Side-chain recognition between a nanobody and a Mesorhizobium DUF4242 protein

A surface that mixes charged and nonpolar groups poses a double problem. A binder must cover the hydrocarbon closely enough to exclude water, while leaving each charge either solvated or paired. The site studied here, on a DUF4242 domain-containing protein from an unclassified Mesorhizobium, was of this kind: its helices carried acidic and basic side chains among aliphatic ones, and the adjoining loops presented aromatic rings and exposed backbone.

The target sequence was: MQKYIIERAIPKVGTFEREQLREASRVSNTVLAELGPEIQWVESFVAEDKTFCVYLAKDEEIIQRHAKMSGFPATKITQVKRLFDPTTAHAGA

The starting nanobody was: QVQLQESGGGLVQPGGSLRLSCAASGTDLSTHLVGWYRQAPGKERELVASIFANGYILYAESVEGRFTISRDNVKNTLYLQMNSLKPEDTAMYYCRDFYTNSWGQGTQVTVSS

Predicted starting complex, target first:
């Protein structure tokens, strides 16, 4: 499985309260259960008018299927090639 | 015993209009996320429009500007007004209540000359 960051343009999503996020999560989880183990939702970051969603998935095709079934747009899909963080500065680590 | 009953499908010419209804019993649509799906032959179901409990609405890009979802809380009924219909809108249309994970039986919409 590969890691992806999905940008979803959802106007005013930053104003969603706990209830709307719960409803959105329920939709996503229902679709994920229907698609099976080749796609996993890790977490999402909610900005004012978009979300950044972190997924593990077989490919972009299953991510697009999730978007069509859930109704949450996949405005841009970016594959994560590598990670680095402050500890990456350490040699031999 | 949740029941969702779709109606209003039929045969229509391109450019025409239809209004779908989904009458609900055993559940209260006014407090749930609800929506319309469609499935064309050989394709997966896709969400067409949904309305959150607080009234926030999402449309699929392919129908935005042509379709309107609405909810009548007194009649406990969900609607889909479909205008400017195209042959690619031909599909079985389903009502879904996401809170109860309930589906209706579907109503066929066919757009052809």
């Amino acid at each position: 499985m590969q890691k992806y960051i999905i940008e979803r343009a959802i106007p005013k999503v930053g104003t969603f309260e706990r209830e709307q996020l719960r409803e959105a999560s329920r939709v996503s989880n229902t679709v994920l259960a229907e698609l099976g183990p080749e796609i996993q939702w890790v977490e999402s970051f909610v900005a004012e008018d978009k979300t950044f969603c972190v997924y593990l998935a077989k490919d972009e095709e299953i991510i697009q299927r999730h978007a069509k079934m859930s109704g949450f747009p996949a405005t841009k899909i970016t594959q994560v090639k590598r990670l680095f963080d402050p500890t990456t500065a350490h040699a031999g680590a | 015993q949740v029941q969702l009953q779709e109606s209003g499908g039929g045969l229509v010419q391109p450019g025409g209009s239809l209004r779908l209804s989904c009458a609900a019993s055993g559940t209260d649509l006014s407090t749930h996320l609800v929506g319309w799906y469609r499935q064309a032959p050989g394709k997966e179901r896709e969400l067409v429009a949904s309305i959150f409990a607080n009234g926030y609405i999402l449309y699929a890009e392919s129908v935005e500007g042509r379709f309107t979802i609405s909810r009548d809380n007194v009649k406990n009924t969900l609607y889909l007004q479909m205008n400017s219909l195209k042959p690619e809108d031909t599909a079985m249309y389903y009502c879904r209540d996401f809170y109860t994970n309930s589906w209706g039986q579907g109503t066929q919409v066919t757009v052809s000359s």

Every structure described here, and every gain, loss or lack of change, was estimated by computation rather than measured. Residues are numbered sequentially along each chain, not by an antibody convention.

In the starting model, the binder's CDR2 placed Phe52 among target Phe16, Gln20, Glu23, Ala24 and Phe72, and Tyr56 against the target loop bearing Ile10. Leu33 of CDR1 and Phe98 of CDR3 both met target Val27, while binder Arg96 formed a salt bridge with target Glu34. The nanobody framework lay along the target segment from Arg65 to Gly71. Each round altered the best design so far, called the reference, and was judged against it.

Round 1. The paired CDR2 substitutions Ala53→Gly and Asn54→Glu were computed to be strongly unfavorable. In the reference, the backbone of Ala53 hydrogen-bonded to target Glu23, and Asn54 rested against target Gln20. The variant could not be placed reliably on the target. Glycine may have loosened the loop, or the new carboxylate may have been repelled by Glu23, but the two effects could not be separated.

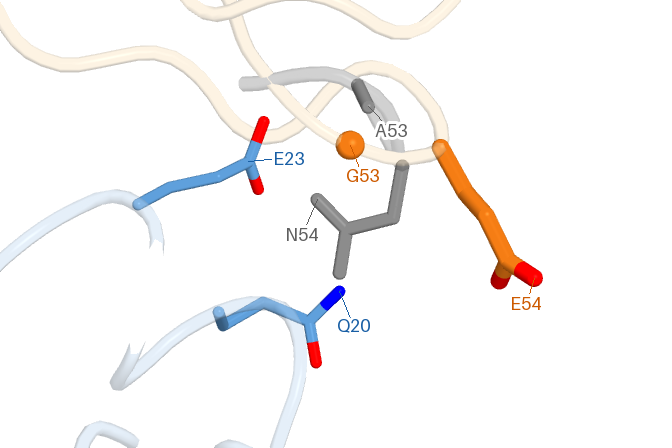
Ala53→Gly and Asn54→Glu, overlaid on the reference pose near target Gln20 and Glu23, with old side chains in gray, new ones in orange and target residues in blue. Here and below, any dashes link polar atoms that lie close in one sampled model; the text goes by what most predictions agree on, which may be fewer bonds.

Round 2. Phe98→Met in CDR3 was predicted to weaken binding. The phenyl ring had covered target Val27, and without it no dependable binding geometry emerged. Since methionine is also nonpolar, the result suggested that hydrophobicity alone was not enough here.

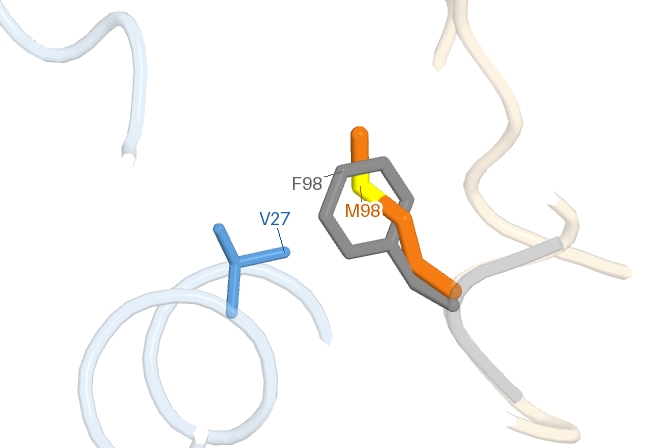
Phe98→Met beside target Val27.

Round 3. Leu33→Val in CDR1 gave a large predicted gain, and the variant became the reference. Like leucine, valine lay against target Glu23 and Val27, although a backbone hydrogen bond to Glu23 was absent from this model. A β-branched side chain has less freedom to lose on binding, but the contacts themselves did not explain the gain.

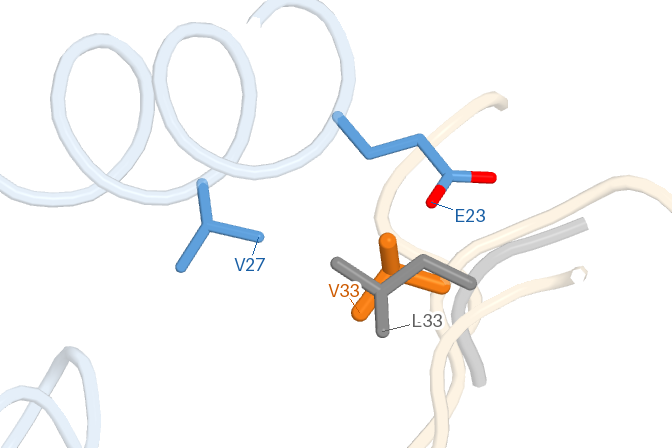
Leu33→Val with target Glu23 and Val27.

Round 4. Tyr56→Arg in CDR2 was predicted to destabilize the complex severely. Tyrosine had combined nonpolar contact with target Ile10 and Phe16 and a hydrogen bond to the backbone of target Pro11. The arginine variant had no well-defined placement. Arginine can donate hydrogen bonds, but its flexible, charged side chain was probably a poor replacement for a ring on this hydrophobic patch.

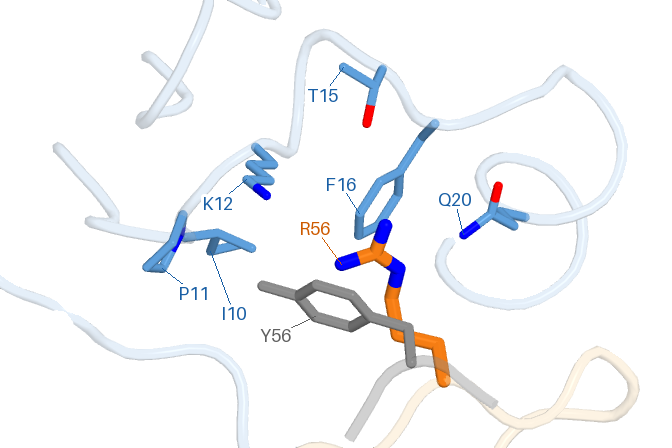
Tyr56→Arg among target residues including Ile10, Pro11, Lys12 and Phe16.

Round 5. Together, Phe52→Leu and Tyr56→Ile produced a large predicted loss. In the reference, binder Phe52 touched target Glu23, Ala24 and Phe72, while binder Tyr56 held the loop around target Pro11. With both CDR2 rings gone, the mode of binding became uncertain. Smaller aliphatic groups may have covered too little surface, though neither substitution could be blamed individually.

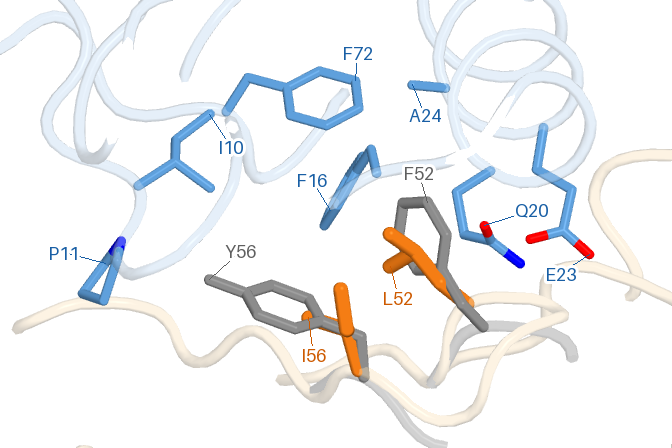
Phe52→Leu and Tyr56→Ile, overlaid on the reference pose, with target Ile10, Pro11, Phe16, Glu23, Ala24 and Phe72.

Round 6. Combining Phe52→Met with Asn54→Tyr was predicted to weaken binding greatly. Methionine retained the ring's contacts with target Glu23, Ala24 and Phe72, and the new tyrosine reached target Glu17 as well as Gln20. Nothing in these contacts accounted for the loss, a reminder that touching more residues need not mean fitting them better.

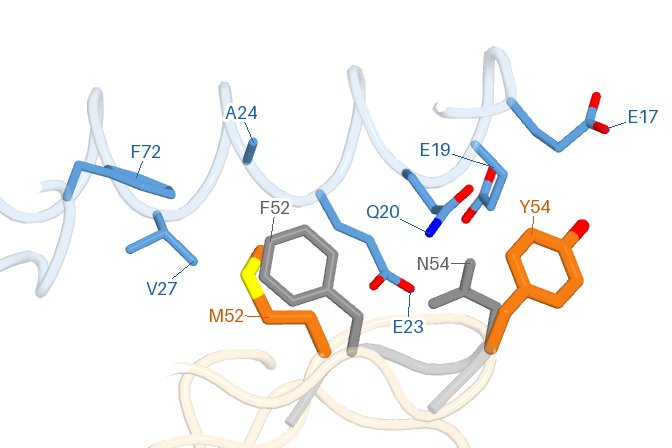
Phe52→Met and Asn54→Tyr facing target Glu17, Gln20, Glu23, Ala24 and Phe72.

Round 7. Tyr99→Phe in CDR3 was computed to be neutral, and the reference was retained. Either ring leaned on target Arg26, so the tyrosine hydroxyl appeared to contribute little.

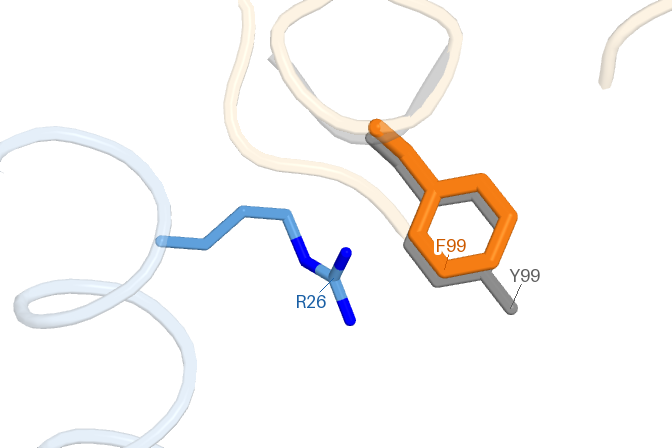
Tyr99→Phe next to target Arg26.

Round 8. Phe98→Tyr was computed to be highly unfavorable. The ring still met target Val27, but in the framework, binder Glu44 lost its close packing with target Arg65. One plausible cost was the removal of water from a hydroxyl that gained no hydrogen bond to the target in return.

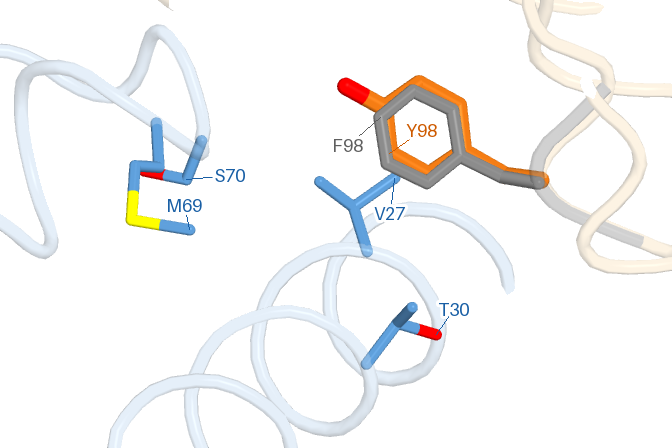
Phe98→Tyr with target Val27, Thr30, Met69 and Ser70.

Round 9. Tyr99→Lys was predicted to strengthen binding and was carried forward. Where tyrosine had lain against target Arg26, lysine only grazed it. Trading a ring for a positive charge near an arginine offers no obvious attraction, and the contacts left this gain unexplained.

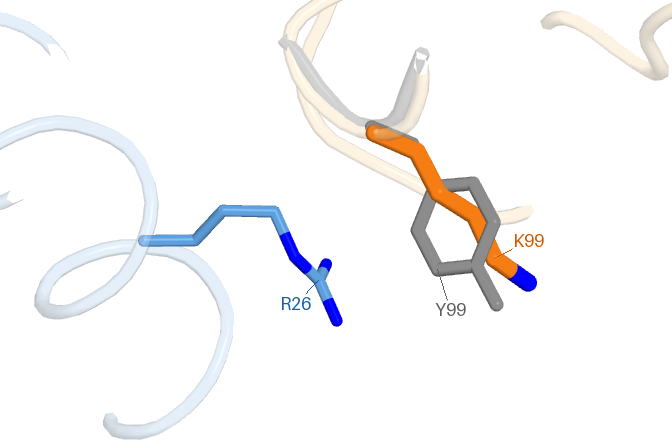
Tyr99→Lys next to target Arg26.

Round 10. Thr31→Lys in CDR1 left predicted binding essentially unchanged and was not adopted. Threonine had made no persistent contact, and lysine merely brushed target Glu23 without forming a salt bridge. Elsewhere, binder Lys99 came close to the like charge of target Arg26. Position 31 seemed too peripheral for the added charge to matter much.

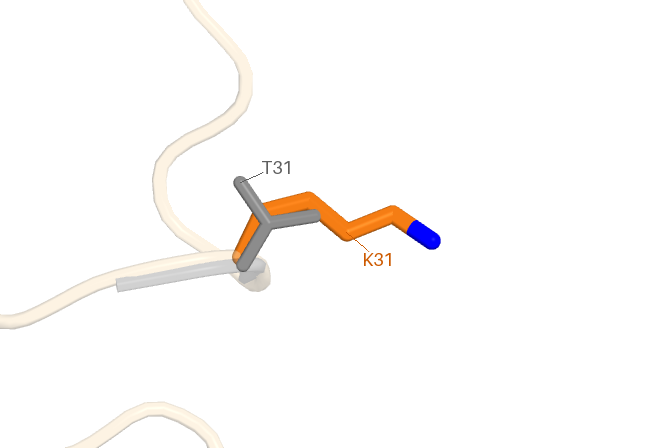
Thr31→Lys, with no target residue near enough to be drawn.

Round 11. Val33→Tyr had no appreciable computed effect, so valine stayed. In this comparison valine touched target Glu23 and Val27 and did show the backbone hydrogen bond to Glu23, which evidently varied between models. Tyrosine kept only the Val27 contact, and binder Phe52 drew away from target Phe72. Tolerance of so large a ring argued against small size as the sole reason for valine's advantage over leucine.

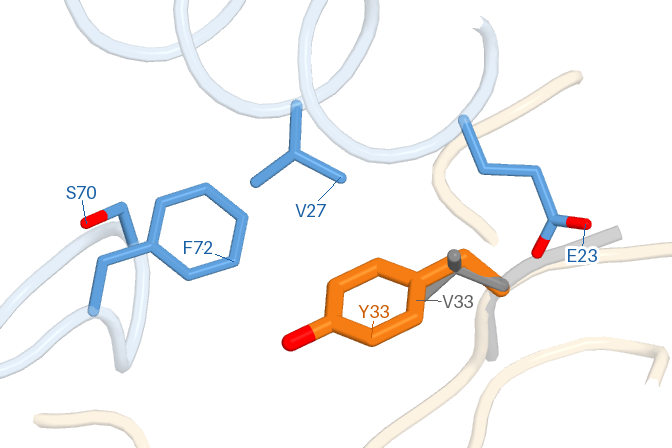
Val33→Tyr amid target Glu23, Val27, Ser70 and Phe72.

Round 12. Ala53→Ser and Leu58→Met, both in CDR2, were jointly predicted to stabilize the complex, and both entered the reference. Serine preserved the backbone hydrogen bond to target Glu23 and added another through its hydroxyl. Methionine maintained leucine's contact with target Phe72 and extended to target Ile10. A small donor suits a carboxylate, and a longer nonpolar chain can bridge neighboring hydrophobic groups, so either substitution or both could have supplied the gain.

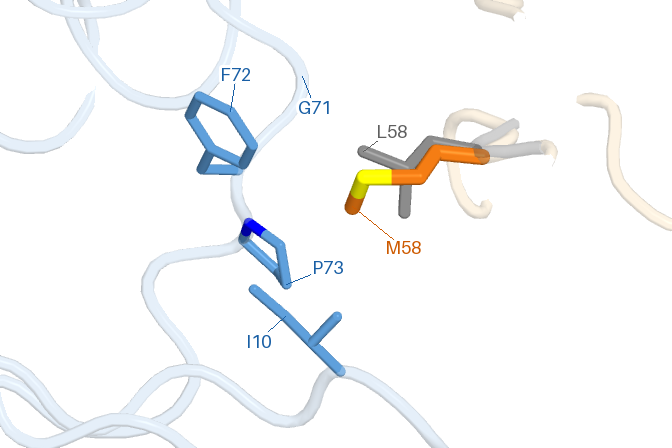
Leu58→Met with target Ile10, Gly71, Phe72 and Pro73.

Round 13. The reversion Lys99→Tyr brought neither a predicted gain nor a loss, and lysine remained. Tyrosine restored the fuller contact with target Arg26 to no evident benefit. The advantage of lysine in round 9 may therefore have depended on the surrounding sequence, or been less robust than it first appeared.

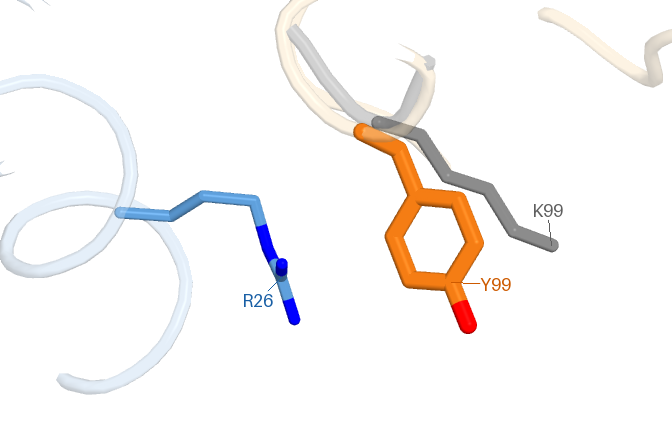
Lys99→Tyr next to target Arg26.

Round 14. Tyr56→Met was computed to be unfavorable. Methionine still reached target Phe16 but gave up the contact with target Ile10 and the hydrogen bond to target Pro11. Binder Phe52 also parted from target Phe16 and Gln20, suggesting that the tyrosine had helped to seat the neighboring ring.

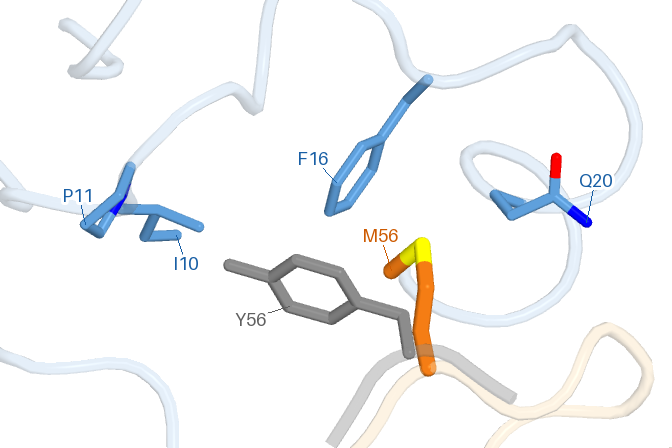
Tyr56→Met near target Ile10, Pro11, Phe16 and Gln20.

Round 15. Phe52→Ile with Phe98→Trp led to a large predicted loss. Isoleucine stayed against target Phe16 and Gln20 but no longer reached Glu23, Ala24 or Phe72. Tryptophan added target Val31 to the Val27 and Thr30 that binder Phe98 had touched in the reference. Although binder Ser53 gained a hydrogen bond to target Gln20, binder Tyr56 lost its bond to target Pro11, and framework Tyr37 and Leu47 lost packing with target Met69 and Ser70, respectively. Shrinking one side chain while enlarging the other may have shifted the whole interface.

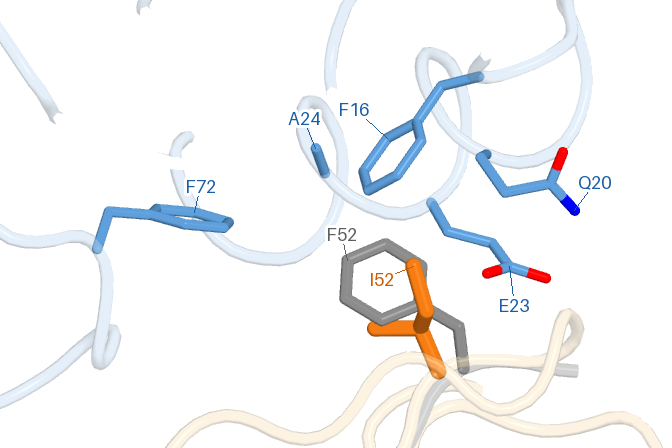
Phe52→Ile among target Phe16, Gln20, Glu23, Ala24 and Phe72.

Round 16. Phe98→Tyr, made this time in the current reference, was predicted to weaken binding. Both rings contacted target Val27 and Thr30, so no missing partner explained the result. Its agreement in direction with round 8 supported the inference that a hydroxyl was poorly accommodated on this largely nonpolar part of the helix.

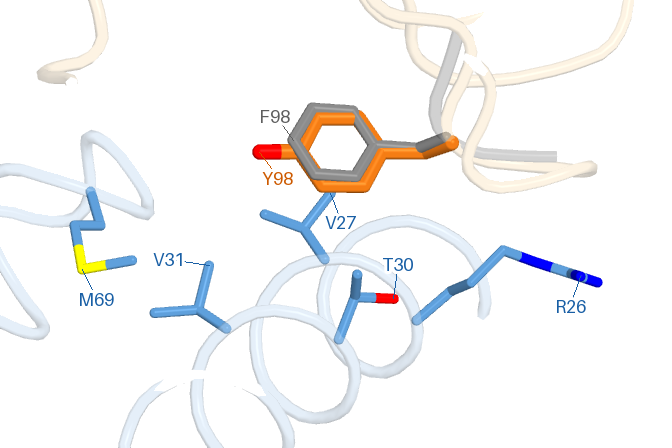
Phe98→Tyr with target Arg26, Val27, Thr30, Val31 and Met69.

Round 17. The double substitution Tyr56→Asp and Phe98→Val was predicted to destabilize the complex markedly. Aspartate only skimmed target Phe16 and Gln20, abandoning Ile10 and Pro11, while valine met target Arg26 and Val27 but not Thr30. Binder Tyr37 lost both its hydrogen bond and its packing with target Met69, and binder Phe52 left target Phe16. A carboxylate beside a hydrophobic patch and an undersized group on the helix were both plausible causes.

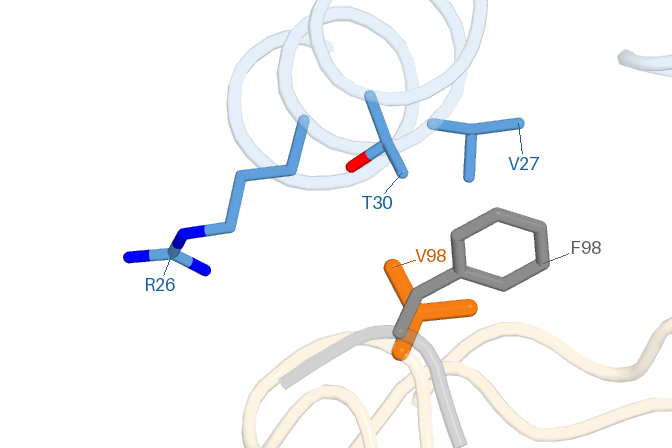
Phe98→Val beside target Arg26, Val27 and Thr30.

Round 18. Tyr56→Pro resulted in a predicted loss. Proline touched target Phe16 and Gln20, but presumably lacked the reach for target Ile10 and had no donor for the backbone of target Pro11. Binder Phe52 and Asn54 lost contact with target Phe16 and Gln20, respectively, and binder Lys99 moved against the positively charged target Arg26.

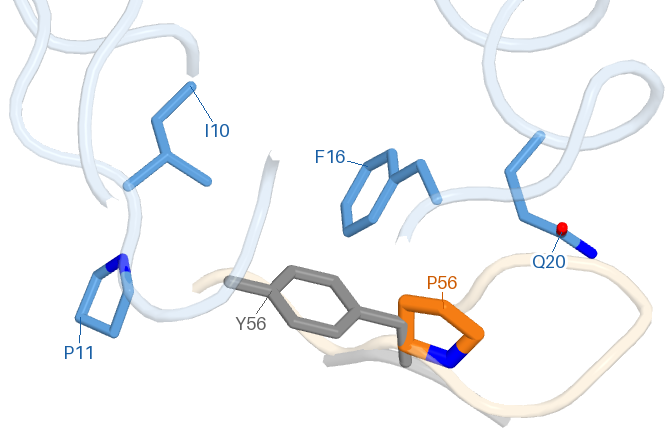
Tyr56→Pro near target Ile10, Pro11, Phe16 and Gln20.

The best design overall was the reference established in round 12, which carried Leu33→Val, Ala53→Ser, Leu58→Met and Tyr99→Lys. It showed a large predicted gain over the starting nanobody, and its interface was modelled with confidence.

Its sequence was: QVQLQESGGGLVQPGGSLRLSCAASGTDLSTHVVGWYRQAPGKERELVASIFSNGYIMYAESVEGRFTISRDNVKNTLYLQMNSLKPEDTAMYYCRDFKTNSWGQGTQVTVSS

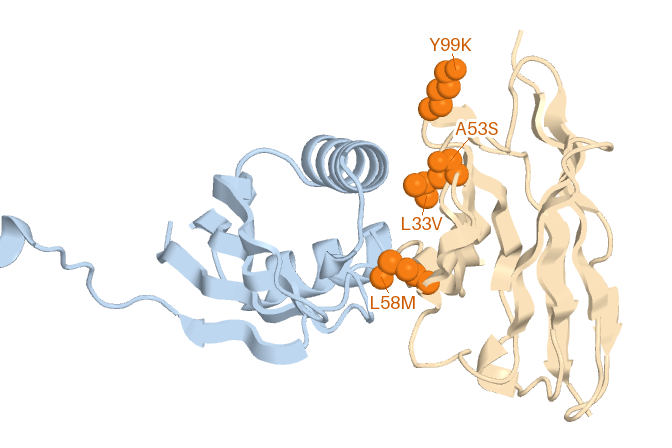
The final complex, with the target in pale blue, the binder in pale orange and the side chains that differ from the start as orange spheres.

For this target, the predictions favored a binder built around aromatic side chains at positions 52, 56 and 98. Position 56 was best served by tyrosine, which covered target Ile10 and Phe16 while hydrogen-bonding to the backbone of target Pro11. Position 98 preferred an unsubstituted phenyl ring over target Val27 and Thr30. Binder Phe52 spanned the surface between target Phe16 and Phe72, though its importance was less certain because it was never replaced alone.

Around these rings, the predictions favored valine over leucine at binder position 33, with tyrosine also tolerated, and the pairing of Ser53, a donor to target Glu23, with Met58, a nonpolar bridge between target Ile10 and Phe72. Positions 31 and 99 appeared permissive. The salt bridges from binder Glu44 and Arg96 to target Arg65 and Glu34 persisted, as did the hydrogen bonds from framework Tyr37 and Leu47 to the target backbone, but none was tested by substitution. The changes to avoid, on the computed evidence, were a charged or nonaromatic residue at 56, a hydroxyl-bearing ring or flexible chain at 98, and glycine at 53 combined with glutamate at 54.